The target is the cell filamentation protein Fic from Corynebacterium.

Target sequence: MTPEQLLLVAREFCAQHKVTVTNFGALVAAASLSTAKMEGIAIHGNRVQAARAMRDLLVAYPALNAHNDAFATVCARVYMEIEDRLSLR

Starting antibody Fv, numbered sequentially along each chain: VH: QVQLQQSGDDLVKPGASVKLSCKASGYTSILDNMDWIKQRPGQGLEWIGRIALLFLWLYYNEIFKGKATLTVDISSSTAYIQLSSLSSEDSAVYFCARYDIELYALDYWGQGTSVTVSS VL: DIQMTQSPASLSASVGETVTITCRTSGDISDFLAWYQQKQGKSPQLLVYNANSLADGVPSRFSGSGSVTQYTLKISSLQPEDFGNYYCQHNLNTPSTFGGGTKVEIK

Predicted complex (target, then binder):
């Protein structure tokens, strides 16, 4: 998942839940984790483990002023859909 | 509350095409997806495909590629399925259902549209 | 593709009995498993999501359990309104697939 894709998710979630992004660094960190060469998370796990790691990061390091648990769940699912798309080859 | 209203039942001839609609109303979000499911008389549920609304990505069950075409009109909150080259095997009820991205499940279903292919 | 094997295909039980429906998967679906109830002539309704989470408004006599490749729907104290068809579905990846269904009939 690219930072641009994650920003799209954040924009739509914030519009829907009437919240704002207060920490763009958290978004960049989550996107980087999803594609990162952090071998203990992105390389060694399957996409479900990577998605859950992204969710856990966004819970621990909130990007929004509210609803971060729900946002983290949504981001993890969108990550899995992106990865599902890539695996259709 | 989300409601999915599907188009009326159709009686069609073999070889024709039909386009079914599914209009979402109430609280809707482009973060959620729309799925289509087929059920032949007395049979189980068969997943046709999914539109992921955020990126407008299409996912098809391989057996429905070439048979089904999924589209969406975001401005009217309406999803469509077009079924081509109809045969008796296509006679079924077709459901639309919202794939809730937080639940990972189909939490709202349309009432179903019955398509009958007769000779 | 992940195959869903649902058993039994049908069962008959008396009111007040406990019944169990099993869904086996051809691969690990990481609890991305849902259960649906479909009454004759109606649309399916969500009962359970994430393998063990009860959907809003679903009676507590329904419960889901299992993990990895084996999942179970349990109906405790079966009621007359519980007859119908039950389906499992995985949502790990595409294609999503349904189990073959279980018809529950009340004696």
């Amino acid at each position: 998942m690219t930072p641009e894709q994650l920003l799209l998710v954040a924009r739509e979630f914030c519009a829907q839940h009437k919240v704002t992004v207060t920490n763009f660094g958290a978004l960049v960190a989550a996107a980087s984790l999803s594609t990162a060469k952090m071998e203990g998370i992105a390389i060694h796990g399957n996409r479900v483990q990577a998605a859950r790691a992204m969710r856990d990061l966004l819970v621990a390091y909130p990007a929004l002023n509210a609803h971060n648990d729900a946002f983290a769940t949504v981001c993890a699912r969108v990550y899995m859909e992106i990865e599902d798309r890539l695996s259709l080859r | 509350q989300v409601q999915l209203q599907q188009s009326g039942d159709d009686l069609v001839k073999p070889g024709a095409s039909v386009k079914l609609s599914c209009k979402a109303s109430g609280y809707t979000s482009i973060l959620d997806n729309m799925d289509w499911i087929k059920q032949r008389p007395g049979q189980g549920l068969e997943w046709i495909g999914r539109i992921a609304l955020l990126f407008l990505w299409l996912y098809y069950n391989e057996i429905f590629k070439g048979k089904a075409t999924l589209t969406v009109d975001i401005s009217s909150s309406t999803a469509y399925i077009q079924l081509s080259s109809l045969s008796s095997e296509d006679s079924a009820v077709y459901f639309c259902a919202r794939y809730d991205i937080e639940l990972y499940a189909l939490d709202y279903w349309g009432q179903g549209t019955s398509v009958t292919v007769s000779s | 593709d992940i195959q869903m094997t649902q058993s039994p295909a049908s069962l008959s039980a008396s009111v007040g009995e406990t019944v169990t429906i099993t869904c086996r998967t051809s691969g690990d679906i990481s609890d991305f498993l849902a259960w649906y109830q479909q009454k004759q002539g109606k649309s399916p309704q969500l009962l359970v999501y994430n393998a063990n989470s009860l959907a809003d408004g679903v009676p507590s006599r329904f419960s889901g359990s299992g993990s990895v490749t084996q999942y179970t729907l349990k109906i405790s104290s079966l009621q007359p309104e519980d007859f119908g068809n039950y389906y499992c579905q995985h949502n790990l990846n595409t294609p999503s697939t349904f189990g073959g269904g279980t018809k529950v009939e009340i004696k």

Every structure and binding outcome here is a computed prediction, not a measurement.

## Step 1

If we introduce heavy-chain W57E, does predicted binding go down? Yes, it drops sharply. The tryptophan in CDR-H2 rests against target I82 and R85, whereas the glutamate variant finds no reliable pose. An acid might seem a good partner for arginine, but it probably cannot replace the ring's broad nonpolar surface.

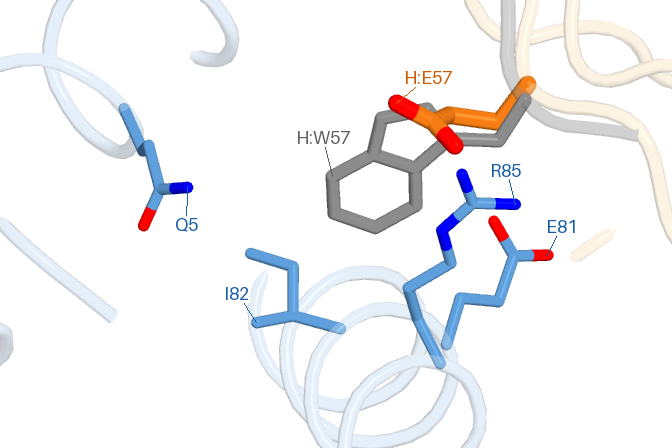
Heavy-chain W57E laid onto the baseline pose, with the old side chain gray, the new one orange, and target Q5, E81, I82 and R85 blue. Only one of the repeated predictions is pictured each time, with dashes for its possible hydrogen bonds; the text counts only contacts that most of the models share.

## Step 2

Is heavy-chain L31Q/light-chain T94L neutral for predicted binding? No, it is very detrimental. L31 in CDR-H1 lies against target E12 and F13, while T94 in CDR-L3 hydrogen-bonds to target D84. The variant has no dependable placement, and losing either the hydrophobic leucine or the threonine hydroxyl could be responsible.

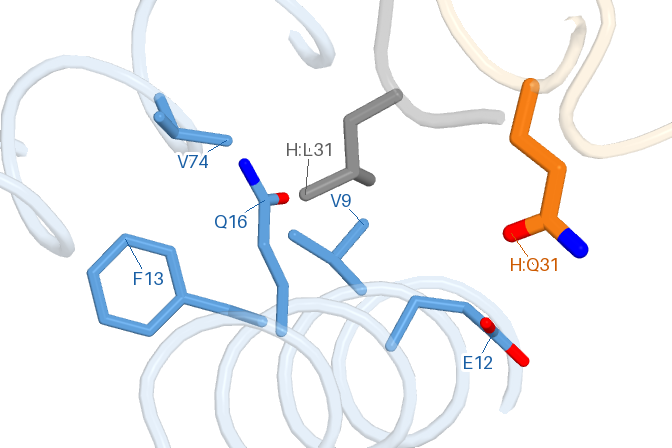
Heavy-chain L31Q laid onto the baseline pose, near target V9, E12 and F13.

## Step 3

With heavy-chain W57Q, would you expect a stronger or weaker binder? Weaker, the prediction says, and its pose is uncertain. Glutamine is uncharged, so the trouble at this position seems to go beyond charge to the missing ring against target I82 and R85.

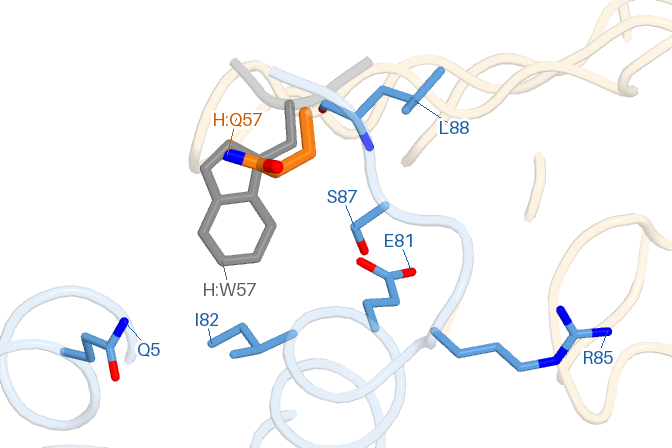
Heavy-chain W57Q near target I82, R85 and L88.

## Step 4

Does heavy-chain L31F/Y59R compromise modelled recognition? Yes, recognition suffers, and no clear pose emerges. Y59 in CDR-H2 hydrogen-bonds to the backbone of target E81 and touches R85 and L88. Arginine there may repel R85, or phenylalanine may crowd the leucine's spot beside target E12 and F13.

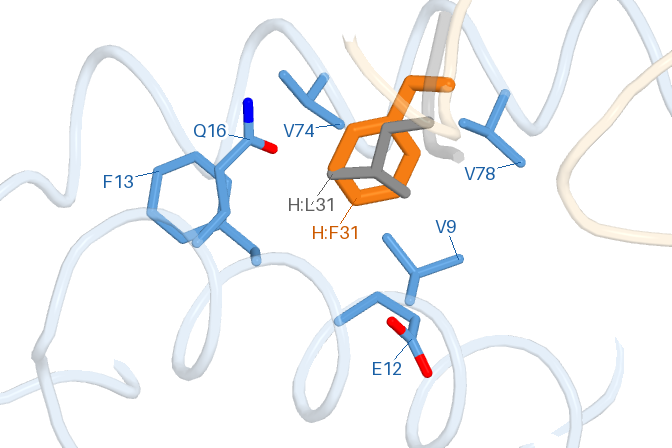
Heavy-chain L31F near target V9, E12 and F13.

## Step 5

Does light-chain L92K leave predicted binding unchanged? No, it falls steeply. This CDR-L3 leucine only grazes target R47, V48, R77 and M80, yet the lysine variant cannot be placed reliably. A positive charge is plausibly unwelcome near two arginines and two hydrophobic side chains.

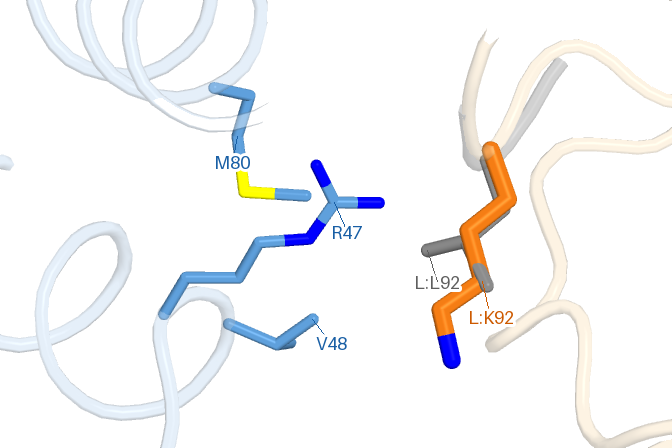
Light-chain L92K near target R47, V48 and M80.

## Step 6

If we introduce heavy-chain Y27T/light-chain F32M, does predicted binding go down? Yes, it drops. Y27 in CDR-H1 touches and hydrogen-bonds to target Q16, and F32 in CDR-L1 covers target V48 and M80. Both rings disappear together and the pose becomes uncertain, so we cannot apportion the loss.

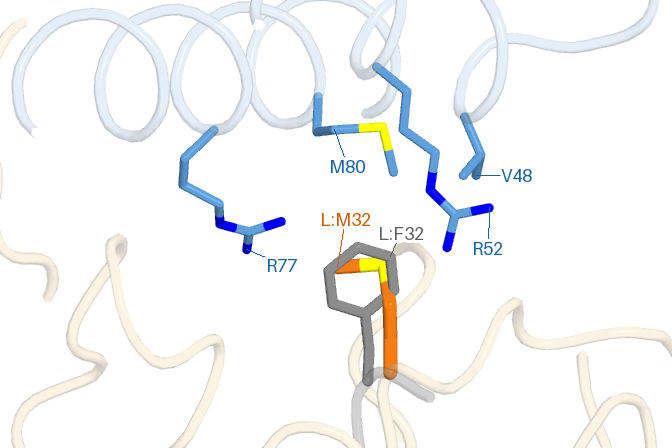
Light-chain F32M near target V48, R52 and M80.

## Step 7

Is heavy-chain N33G neutral for predicted binding? No, it is beneficial, and the variant becomes the baseline. Glycine gives up this CDR-H1 position's hydrogen bond to target E81, which heavy-chain W57 now leans against. Heavy-chain Y27 and Y59 also lose a hydrogen bond each, so the contacts do not readily explain the gain.

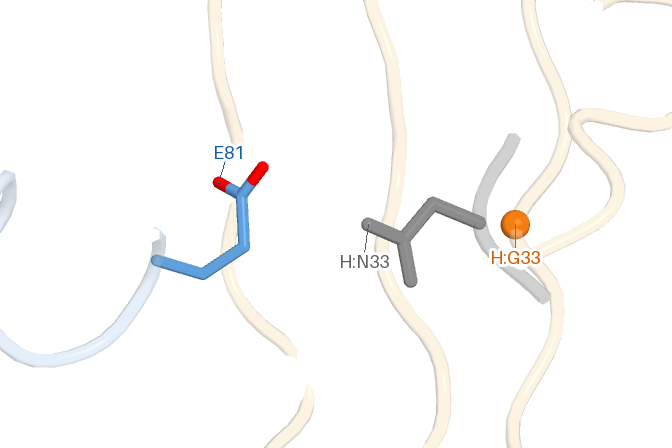
Heavy-chain N33G near target E81.

## Step 8

With heavy-chain W57F/light-chain L92Y, would you expect a stronger or weaker binder? Neither; the prediction is comparable, and the baseline stays. F57 still meets target I82 and R85, suggesting that a smaller ring suffices. Y92 keeps the backbone hydrogen bond that leucine makes to target R47 in this baseline and adds contact with V48, while heavy-chain L54 and F55 lose touch with target L8.

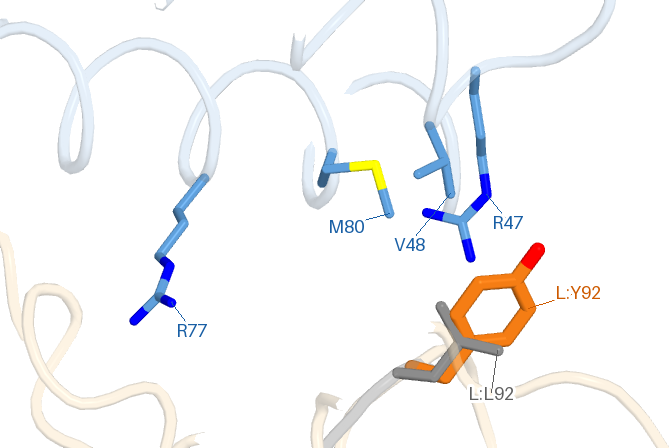
Light-chain L92Y near target R47, V48 and M80.

## Step 9

Does heavy-chain Y27E/R50Y compromise modelled recognition? Yes, severely, leaving no trustworthy pose. R50 in CDR-H2 sits near the like charge of target R77, so replacing it might look helpful. But tyrosine may fit poorly there, or glutamate may fail to replace the Y27 ring against target Q16.

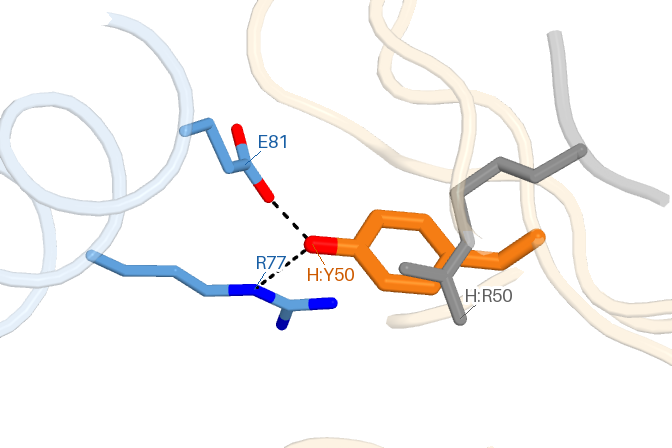
Heavy-chain R50Y near target R77 and E81.

## Step 10

Does heavy-chain Y99R leave predicted binding unchanged? No, it rises greatly, and the change is carried forward. The CDR-H3 tyrosine hydrogen-bonds to target R77, whereas arginine forms a salt bridge with target E81. That charge pairing probably drives the gain. Heavy-chain Y59 also regains its bond to the E81 backbone, and heavy-chain R50 is no longer close to target R77.

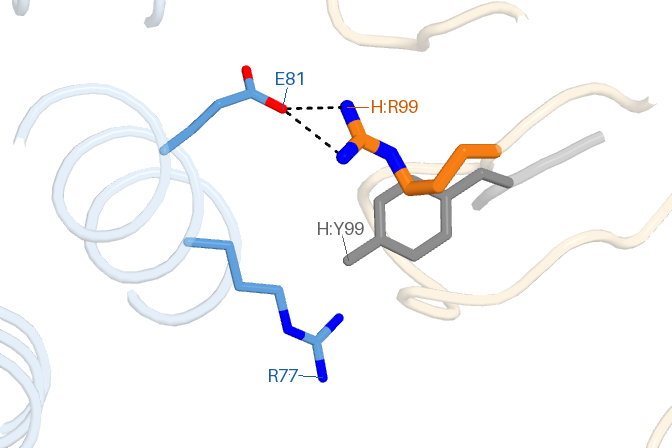
Heavy-chain Y99R near target R77 and E81.

## Step 11

If we introduce heavy-chain G33N/light-chain F32Y, does predicted binding go down? No, it goes up, and both changes join the baseline. The restored asparagine again hydrogen-bonds to target E81. Y32 reaches target V48 and M80, where the baseline phenylalanine touches only M80. Asparagine may suit the site better now that heavy-chain R99 is present, or the tyrosine may supply the gain.

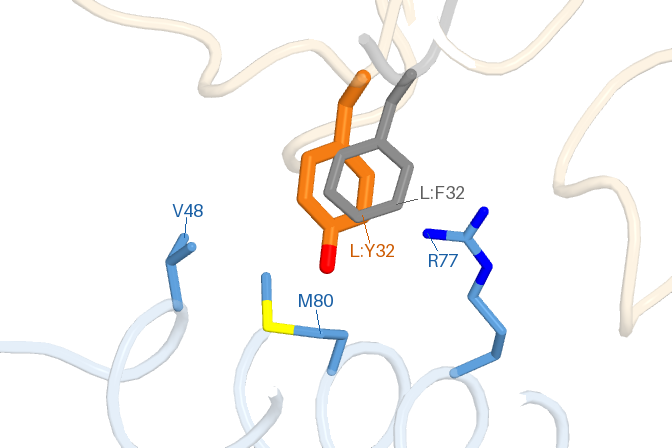
Light-chain F32Y near target V48, R77 and M80.

## Step 12

Is heavy-chain W57F alone neutral for predicted binding? Yes, and the baseline keeps its tryptophan. Either ring sits against target I82 and R85. Set beside glutamate and glutamine, this suggests that the position needs a nonpolar, perhaps aromatic, face.

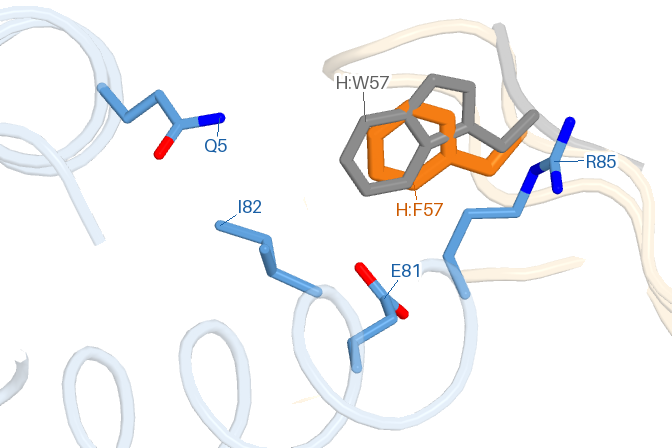
Heavy-chain W57F near target I82 and R85.

## Step 13

With heavy-chain I30T/Y104F, would you expect a stronger or weaker binder? Neither; predicted binding is similar, and the pair is not kept. In CDR-H1, T30 trades packing against target E12 for a hydrogen bond to it. In CDR-H3, F104 loses the tyrosine's hydrogen bonds to the backbone of target R77 and E81 but lies against both residues and M80. The hydroxyl looks dispensable, unless T30 compensates.

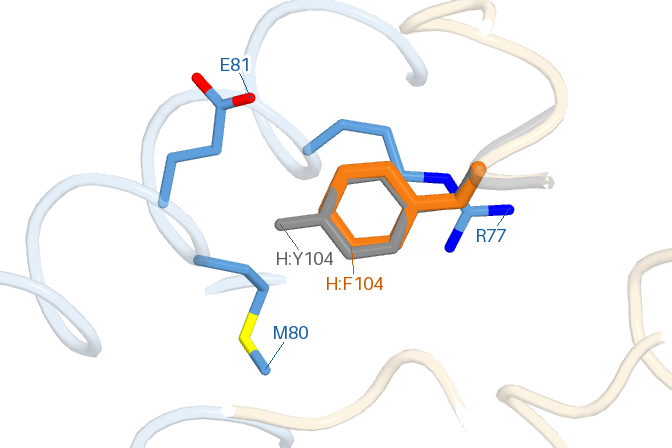
Heavy-chain Y104F near target R77, M80 and E81.

## Step 14

Does heavy-chain E102R compromise modelled recognition? No, recognition is essentially unaffected, and the baseline stands. Either CDR-H3 residue contacts target A70, T73 and V74 and hydrogen-bonds to target R77 through its own backbone. None of that requires a particular charge, which may explain why reversal is tolerated.

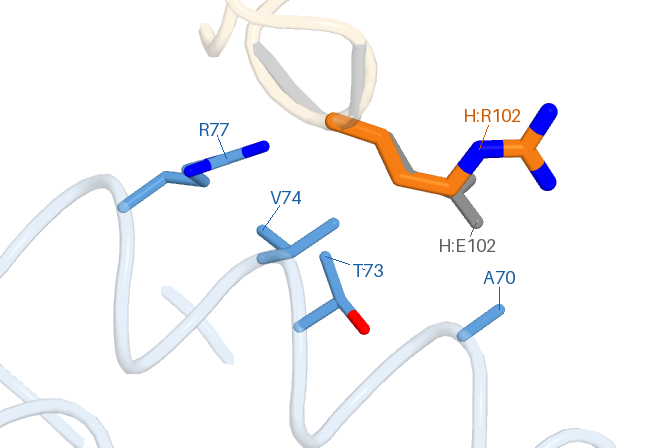
Heavy-chain E102R near target A70, T73, V74 and R77.

## Step 15

Does heavy-chain Y104L leave predicted binding unchanged? No, it falls a long way. Leucine still touches target R77 but loses the hydrogen bonds to the R77 and E81 backbone, and heavy-chain E102 loses contact with target A70 and T73. Since phenylalanine also lacks those bonds, the flat ring is the likelier requirement.

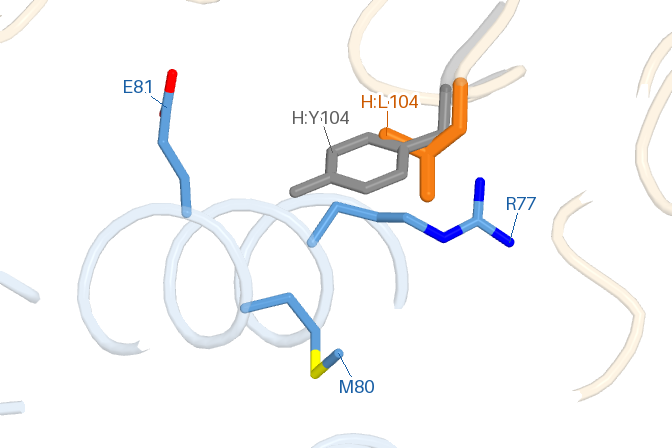
Heavy-chain Y104L near target R77, M80 and E81.

## Step 16

If we introduce heavy-chain A52S, does predicted binding go down? No, it holds steady, and alanine stays. Both small residues merely brush target E81 from CDR-H2, so the added hydroxyl appears to find nothing useful to do.

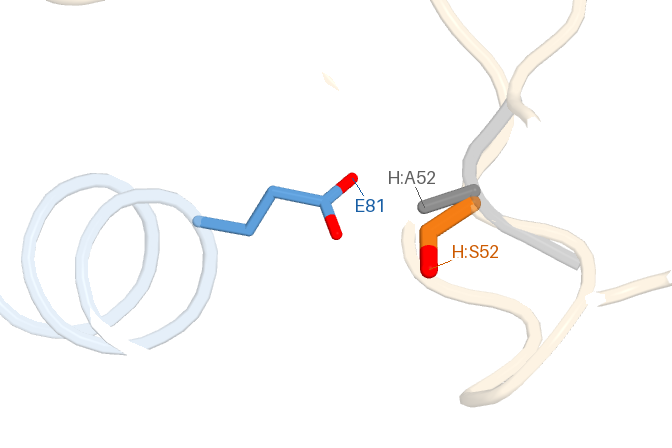
Heavy-chain A52S near target E81.

## Step 17

Is heavy-chain W57E/light-chain L92Y neutral for predicted binding? No, it is strongly detrimental, with no settled pose. L92 only skims target V48 and M80, whereas W57 presses against target I82 and R85. Glutamate is the likelier cause, since it is damaging alone in step 1 and Y92 is tolerated within the pair in step 8.

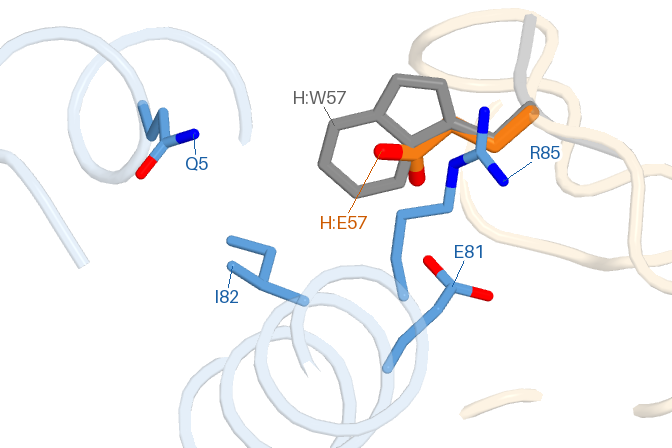
Heavy-chain W57E laid onto the baseline pose, near target I82 and R85.

## What the predictions favor

The best design carries heavy-chain Y99R/light-chain F32Y, with heavy-chain N33 restored, and is predicted to bind far better than the start.

Final sequence: VH: QVQLQQSGDDLVKPGASVKLSCKASGYTSILDNMDWIKQRPGQGLEWIGRIALLFLWLYYNEIFKGKATLTVDISSSTAYIQLSSLSSEDSAVYFCARRDIELYALDYWGQGTSVTVSS VL: DIQMTQSPASLSASVGETVTITCRTSGDISDYLAWYQQKQGKSPQLLVYNANSLADGVPSRFSGSGSVTQYTLKISSLQPEDFGNYYCQHNLNTPSTFGGGTKVEIK

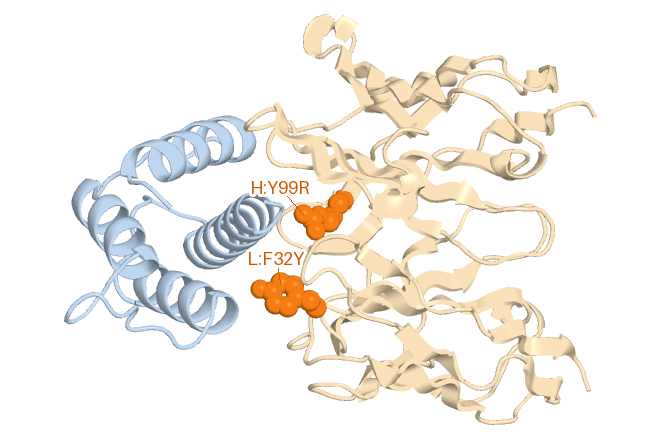
The final complex, with the target pale blue, the binder pale orange, and heavy-chain Y99R and light-chain F32Y as orange spheres.

So what does this target want? The modelled interface centers on its helical stretch from R77 to R85. The predictions favor arginine at heavy-chain 99 to pair with target E81, and aromatic rings at heavy-chain 57, against target I82 and R85, and heavy-chain 104, against target R77.

Around that core, the best design places light-chain Y32 over target V48 and M80, and hydrophobic heavy-chain L31 against target V9, E12 and F13. Heavy-chain Y27 and Y59 and light-chain T94 add hydrogen bonds. These are sensible to keep, although each is tested only in paired changes. There is more freedom at heavy-chain 30, 52 and 102.

The predictions argue against glutamate or glutamine at heavy-chain 57, leucine in place of the ring at heavy-chain 104, and lysine at light-chain 92, near the target's arginines.